Scientist: The target is an archaeal pectin degradation protein: MNVTEWDDPDRIDDLPGGERRVLAATDELMLVHYSLEAGAEGEPHAHDETTQATFVIEGALELRGERSRTLEAGDSYVVPPGTVHGVRALEPCRVIDAFTPPLGAYTSE

The starting antibody Fv is: VH: EVQLVESGGGLVQPGRSLRLSCTASGFIFSGSRFSWVRQAPGKGLEWVAEIETENHKYHTEYAESVKGRFTISRDDSKSIVYLQMNSLRTEDTALYYCTRAGPDGEPGFWYLKHTMGVWGKGTTVTVSS VL: DIQMTQSPSSVSASVGDRVTITCRASQSIGRRFNWYQQKPGKAPKLLIYAAKYLQSGVPSRFSGSGSGTDFTLTISSLQPEDFASYFCQQGLSFPLTFGGGTKVEME

Here is the predicted structure of the unmutated complex.
């Protein structure tokens, strides 16, 4: 059992318009917390091998791709491998992403 | 390859109209925000107009100098952004660039709103008697 | 409107020089701030976004700093391809506004 305390994350990254906090992670699964300013955007993209699940903790998040949807606190979505998606924070947001398998760019190694 | 290609510029007399087109390719058009930016000969850059995505009801914004005369629009099915320019004045003479918001995309890159990450080569509008 | 005051308006420099360009916003804009490079006869291209992040393909000799009202673009060792005009831009509120530009030219 791997426990990660909020104040002792695996990694913290400064982002344009926010912060990425890598939380609990194994070779199979990774949880990531984002704090985003209003207007922060992730460019539409797809993951080759990774399934992403996203849960909106706070704020309003636009999910962008072939179709656009606005998500609010309590909403979630799952992106299979190969599905193009992007996001925009319509107001200050906090979200959790789960990745399986983990994204290599976000690992401490 | 991500591209924006402008067309429709030309020489016109004051008071006349032109419609500029910006044809986009190599990215998800419907999820992108676009602006027009102009540059008068030998001058700096001036933002002209912006259009949002369908999720934001295609909301538009305009510089005060063109409000009421210019209309930005988009056709997501054709991947084209338009700038309809009416009641043209000599001070509208410029090279007009189409821009897309956000950096030229690596997956997972984040940016703040109203970053002009992709630019076309521009199309010249000359308003002269 | 948010005014962007850019200085200097031009700089004469040699290859290898350190070049610093500054931009001041008339009110706080946080990090909603970008730098663009425009070579003669070419379209502008995004150089730095969110005050400090390099656009893909931009060499590491370019760096940006600042938050709030005061922003700096630095070229640590000027190269021949860096002779160009540089523009700052605020992205907080409409109308989106650019600085007046800085022309970096060969001494």
């Amino acid at each position: 059992m791997n426990v990660t305390e909020w104040d002792d994350p695996d990694r913290i990254d400064d982002l344009p318009g926010g912060e990425r906090r890598v939380l609990a992670a194994t070779d199979e699964l990774m949880l990531v917390h984002y704090s985003l300013e209003a207007g922060a955007e992730g460019e539409p993209h797809a993951h080759d091998e990774t399934t992403q699940a996203t849960f909106v903790i706070e704020g309003a998040l636009e999910l962008r791709g072939e179709r656009s949807r606005t998500l609010e606190a309590g909403d979630s979505y799952v992106v299979p491998p190969g599905t193009v998606h992007g996001v925009r924070a319509l107001e200050p947001c906090r979200v959790i992403d789960a990745f399986t398998p983990p994204l290599g760019a976000y690992t401490s190694e | 390859e991500v591209q924006l290609v402008e067309s429709g510029g030309g020489l016109v007399q004051p008071g006349r109209s032109l419609r500029l087109s910006c044809t986009a390719s190599g990215f998800i058009f419907s999820g992108s925000r676009f602006s027009w930016v102009r540059q008068a000969p030998g001058k700096g850059l001036e933002w002209v107009a912006e259009i949002e995505t369908e999720n934001h009801k295609y909301h538009t914004e305009y510089a005060e100098s063109v409000k009421g005369r210019f209309t930005i629009s988009r056709d997501d099915s054709k991947s084209i952004v338009y700038l309809q320019m009416n009641s043209l004045r000599t001070e509208d003479t410029a090279l007009y660039y189409c821009t897309r918001a956000g950096p030229d995309g690596e997956p997972g890159f984040w940016y703040l709103k109203h970053t002009m990450g992709v630019w076309g080569k521009g199309t010249t509008v000359t308003v002269s008697s | 409107d948010i005014q962007m005051t850019q200085s200097p308006s031009s700089v004469s420099a040699s290859v290898g020089d350190r070049v610093t360009i500054t931009c001041r916003a008339s009110q706080s804009i946080g990090r909603r701030f970008n730098w663009y490079q425009q070579k003669p006869g070419k379209a502008p291209k995004l150089l730095i976004y969110a005050a400090k992040y390099l656009q893909s393909g931009v060499p590491s000799r370019f760096s940006g700093s600042g938050s709030g009202t005061d922003f700096t673009l630095t070229i640590s060792s000027l190269q021949p391809e860096d002779f160009a005009s540089y523009f700052c831009q605020q992205g907080l509120s409409f109308p989106l506004t650019f600085g007046g530009g800085t022309k970096v030219e060969m001494e």

Where do they meet?

Colleague: Every structure and outcome here is a computed prediction, and none comes from an assay. H: and L: mark the antibody's heavy and light chains, unprefixed residues are the target's, and numbering is sequential along each chain.

CDR-H3 lies along G39 to E43 and reaches a hydrophobic patch around L15, Y34, L36 and V87. The light chain meets D14 to P16 and E37, while the other heavy loops reach E62, V84 and R88.

Scientist: What does the first step, H:G105R/H:L112A, do?

Colleague: It is predicted to weaken binding greatly. In CDR-H3, H:L112 rests on P16 and G17, while H:G105 has no steady contact. Alanine may cover that loop too poorly, but the variant has no reliable pose to confirm it.

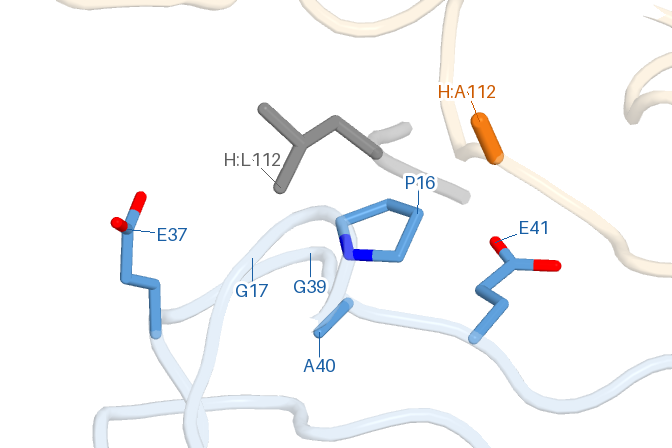
H:L112A overlaid on the earlier pose near P16 and G17, with the old side chain gray, the new one orange and target residues blue. Throughout, dashed lines are the polar contacts of just the one model drawn; the description keeps to bonds found in a majority of the models.

Scientist: And L:R31Y/L:Y53S?

Colleague: The modelled interaction gets much weaker. L:R31 forms a salt bridge with D14, and L:Y53 hydrogen-bonds to D14 while covering L15 and P16. Removing both the charge and that ring plausibly loosens the light chain's hold, though the new placement is uncertain.

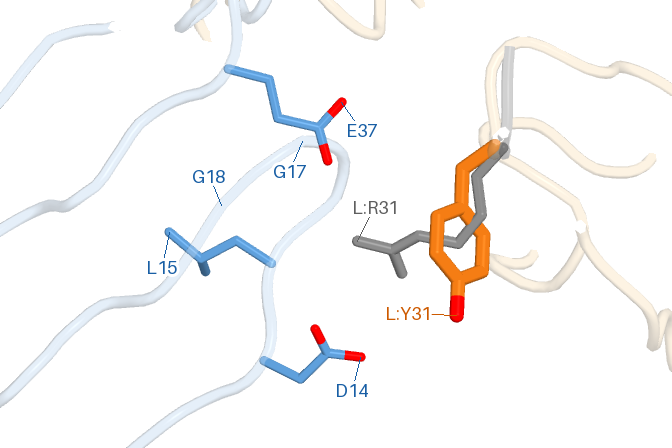
L:R31Y overlaid on the earlier pose near D14 and L15.

Scientist: What about H:G102H/H:P107L in CDR-H3?

Colleague: That is expected to hurt badly, and the pose becomes unreliable. H:G102 only grazes E43, and H:P107 lies against H45. Glycine and proline both influence backbone shape, so replacing them may distort the loop.

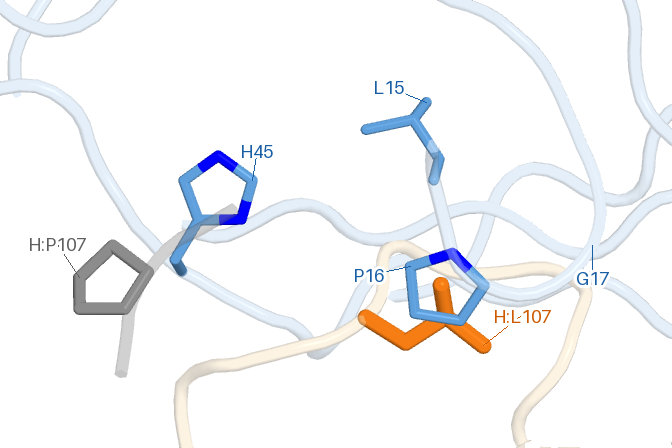
H:P107L overlaid on the earlier pose near P16 and H45.

Scientist: How does H:H56D/L:Y53I fare?

Colleague: Predicted binding weakens sharply, with no dependable pose. H:H56 in CDR-H2 hydrogen-bonds to R88 and leans on it, which the shorter aspartate may not manage. Isoleucine lacks the hydroxyl and flat ring that L:Y53 presents to D14, L15 and P16.

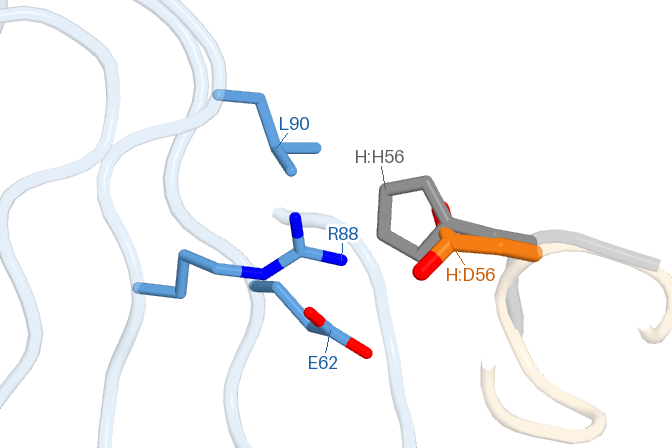
H:H56D overlaid on the earlier pose near E62 and R88.

Scientist: And H:P103K/H:W110R?

Colleague: The modelled interaction gets far weaker and its geometry unclear. H:P103 merely brushes E43, but H:W110 covers the hydrophobic patch. Putting a charge against that patch is the likelier problem, although the edits aren't separated.

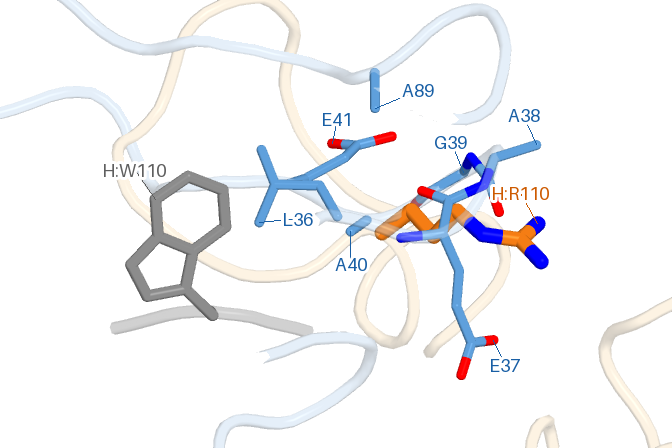
H:W110R overlaid on the earlier pose near L36, A40 and E41.

Scientist: What happens with H:G102I/H:W110L/L:A50S?

Colleague: It is expected to hurt severely, leaving no trustworthy pose. Leucine is hydrophobic but may be too small to replace H:W110. The step also adds a branched side chain near E43 and makes L:A50, which touches P16, more polar.

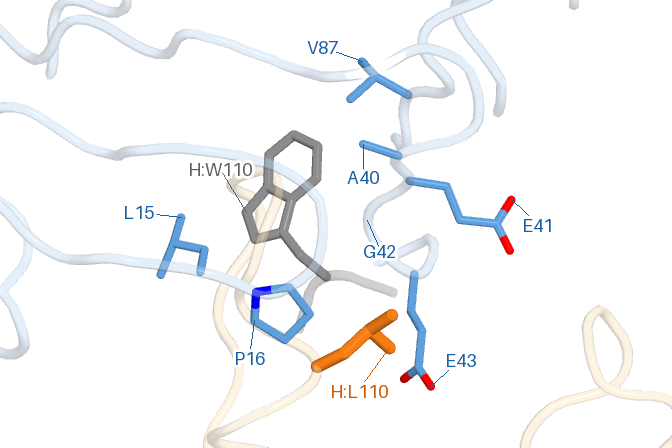
H:W110L with L15, P16, G42 and V87.

Scientist: And H:T53F/H:G102P/H:Y111A?

Colleague: This is predicted to weaken binding greatly. H:T53 and H:G102 hardly reach the target, whereas H:Y111 holds E41 through backbone and side-chain hydrogen bonds plus packing. Alanine removes that ring and proline may bend CDR-H3, but the resulting pose is unresolved.

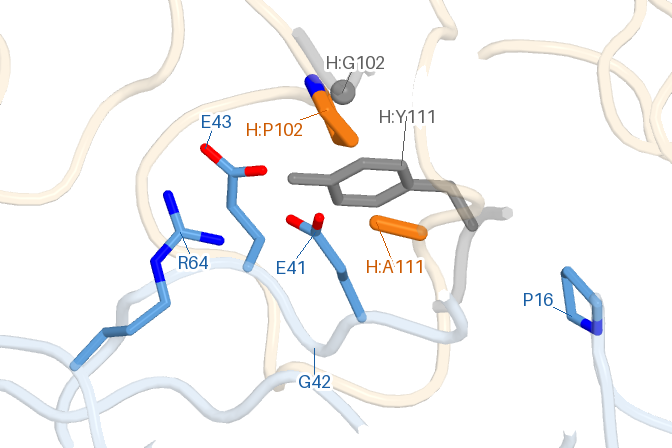
H:Y111A/H:G102P overlaid on the earlier pose near E41, E43 and R64.

Scientist: What about H:F109G/L:K52Y?

Colleague: The modelled interaction gets much stronger, and this becomes the current lead. H:G109 keeps the backbone hydrogen bond to E43, so the phenylalanine ring looks dispensable. In CDR-L2, L:Y52 replaces a salt bridge to D14 with a hydrogen bond. Those contacts don't explain so large a gain, though glycine may let CDR-H3 settle more easily.

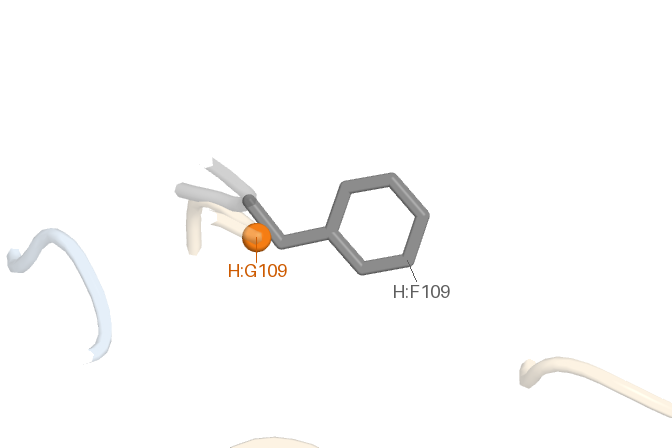
H:F109G, with no target residue close enough to draw.

Scientist: From that lead, what does H:R33Q/H:L112R/L:Y49M do?

Colleague: It is expected to hurt a great deal. H:Q33 in CDR-H1 loses the salt bridge to E41. H:R112 gains one to E37, but L:R32 loses its own, suggesting that the arginines compete. Framework residue L:M49 still touches P16.

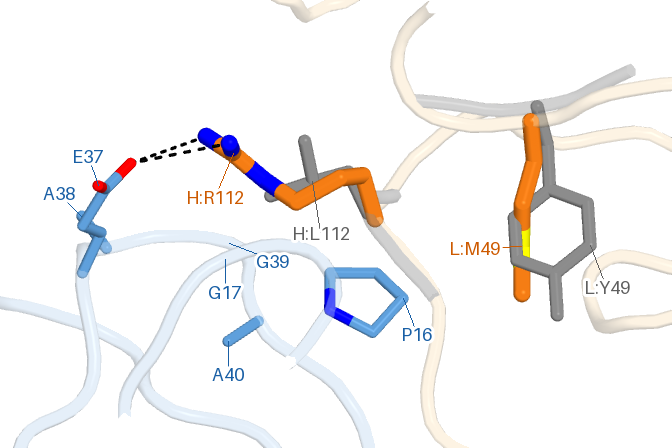
H:L112R/L:Y49M with P16, G17 and E37.

Scientist: And H:Y111K/L:R32Y?

Colleague: Predicted binding is far weaker, without a credible pose. In the current lead, H:Y111 lies against E41 and E43 and hydrogen-bonds to E41 and R64, while L:R32 pairs with E37. Lysine suits the nearby acids but probably cannot replace the ring's packing.

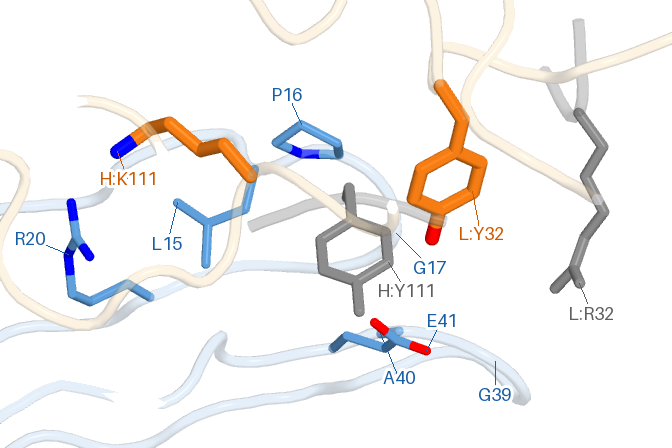
H:Y111K/L:R32Y with G39, A40 and E41.

Scientist: How about H:T53L/H:G108T/L:Y53S?

Colleague: The modelled interaction weakens greatly, and the placement is doubtful. H:T53 is peripheral, but H:G108 bonds backbone to backbone with E43, in a conformation threonine may resist. Serine again strips the ring from L15 and P16.

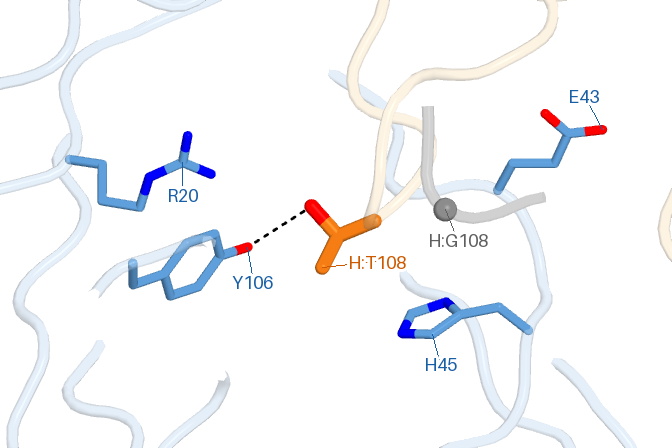
H:G108T with R20, E43 and H45.

Scientist: And H:H56D/H:L112F?

Colleague: That is expected to hurt, though less severely. H:F112 keeps contact with G17 and E37 and adds P16. H:D56 loses histidine's hydrogen bond to E62, and the salt bridge from H:E52 to R88 disappears too. Another acid may be unwelcome near those glutamates.

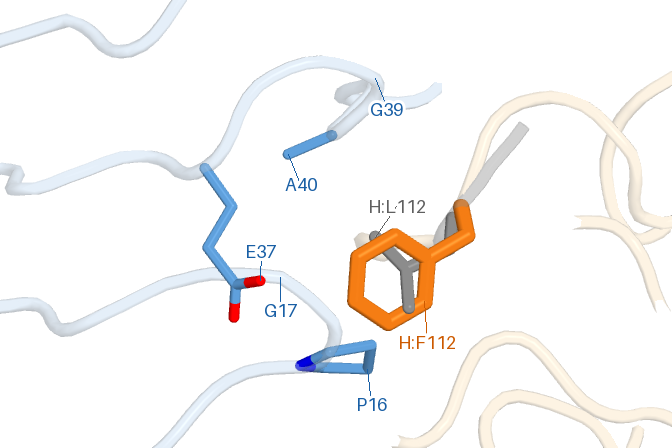
H:L112F with P16, G17 and E37.

Scientist: What does H:R100I/H:L112I give?

Colleague: Much weaker predicted binding, with no settled pose. Isoleucine cannot reproduce the salt bridge from H:R100 to E43, and its branching may fit G17 and E37 less well than H:L112 does.

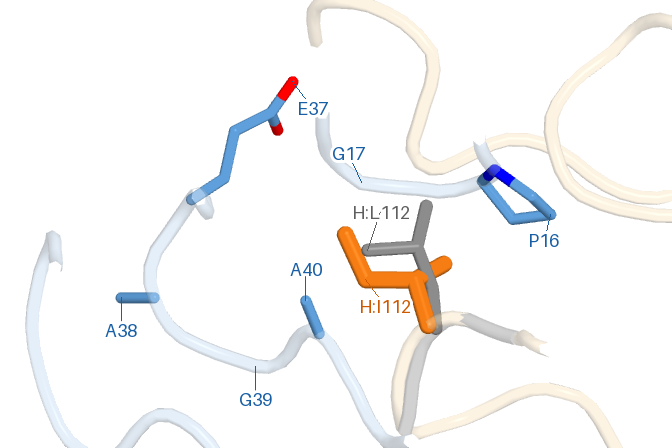
H:L112I with P16, G17 and E37.

Scientist: And L:R32F/L:Y53F?

Colleague: It is expected to help, and becomes the current lead. L:F32 in CDR-L1 rests on G39, giving up the E37 salt bridge and a hydrogen bond to A38's backbone. L:F53 loses its hydrogen bonds but lies across D14, L15 and P16, suggesting that the ring matters more than the hydroxyl. Elsewhere, H:H56 gains a hydrogen bond to R88 and H:L112 reaches A40.

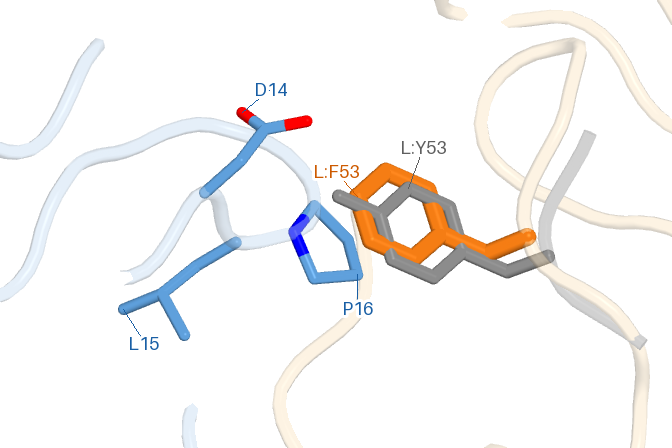
L:Y53F with D14, L15 and P16.

Scientist: What about H:G31L/H:W110F/L:Y52K?

Colleague: This is predicted to strengthen binding, so it takes over as the current lead. H:L31 in CDR-H1 keeps its backbone hydrogen bond to R64 and adds packing against P44, R64 and G65. H:F110 loses P16 but still covers the hydrophobic patch. L:K52 returns, restoring its D14 salt bridge. No single edit can take the credit.

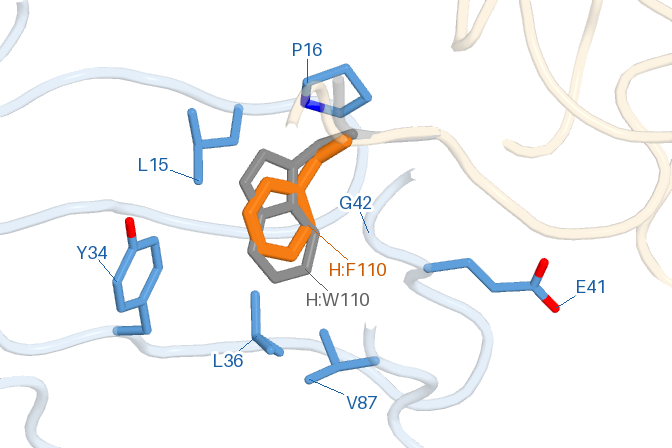
H:W110F with L15, Y34, L36 and V87.

Scientist: And H:G108Y/H:F110K?

Colleague: The modelled interaction gets far weaker, with no reliable arrangement. Lysine would bring charge to the hydrophobic patch, and tyrosine may crowd the backbone pairing between H:G108 and E43.

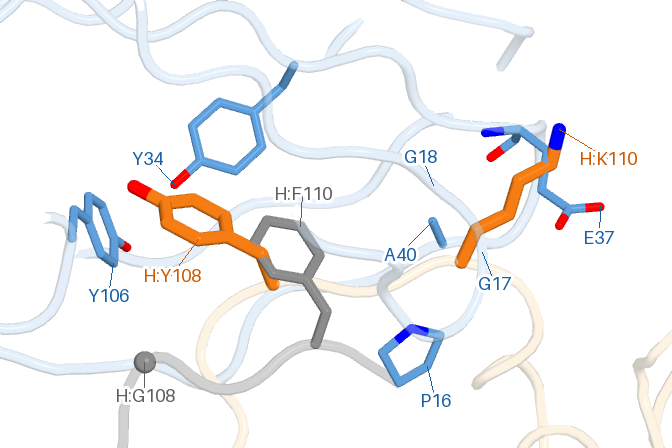
H:F110K/H:G108Y overlaid on the earlier pose near P16, Y34 and E37.

Scientist: How does H:I28F/H:R33E/H:Y111K fare?

Colleague: It is expected to hurt greatly. H:F28 adds P44 to its V84 contact. H:E33 pairs with R64 and R88 but now faces the like charge of E41. H:K111 forms a salt bridge with E41 yet loses E43 and R64. H:L112 also leaves E37, and L:F32 leaves G39. The new contacts apparently cannot repay the repulsion and lost packing.

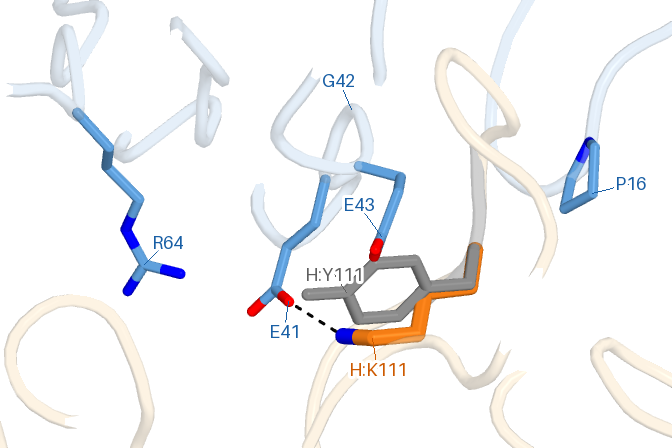
H:Y111K with E41, E43 and R64.

Scientist: Which design comes out best overall?

Colleague: The one carrying H:G31L/H:F109G/H:W110F/L:R32F/L:Y53F. Its interface is confidently modelled, and its predicted binding is much stronger than the start's.

Its sequence is: VH: EVQLVESGGGLVQPGRSLRLSCTASGFIFSLSRFSWVRQAPGKGLEWVAEIETENHKYHTEYAESVKGRFTISRDDSKSIVYLQMNSLRTEDTALYYCTRAGPDGEPGGFYLKHTMGVWGKGTTVTVSS VL: DIQMTQSPSSVSASVGDRVTITCRASQSIGRFFNWYQQKPGKAPKLLIYAAKFLQSGVPSRFSGSGSGTDFTLTISSLQPEDFASYFCQQGLSFPLTFGGGTKVEME

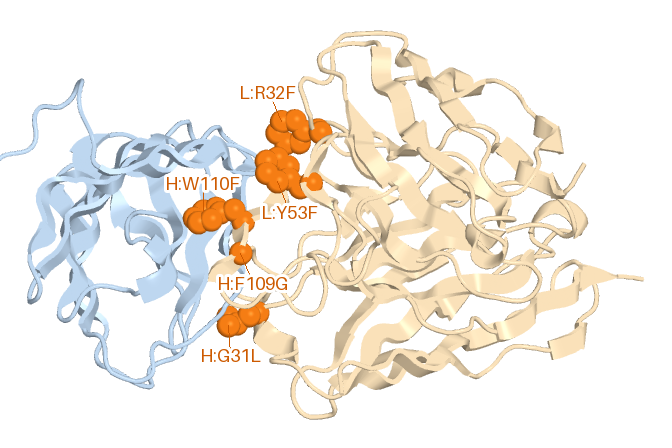
The whole final complex, with the target pale blue, the binder pale orange and side chains that differ from the start as orange spheres.

Scientist: So what does this target want from a binder?

Colleague: The edits come in groups, so preferences at single positions are inferences. The predictions favor a CDR-H3 whose backbone pairs with G39, E41 and E43, with glycines at H:108 and H:109. They favor an aromatic ring at H:110 on the hydrophobic patch, tyrosine at H:111 and leucine at H:112.

Around that core, they favor positive charges at H:33, H:100 and L:31, facing E41, E43 and D14 respectively. Histidine at H:56, leucine at H:31 and phenylalanines at L:32 and L:53 complete the fit, while L:52 accepts lysine or tyrosine.

They argue against a charged or aliphatic residue at H:110, an acid at H:33 or H:56, replacing glycine at H:102 or H:108, and losing the ring at H:111 or L:53.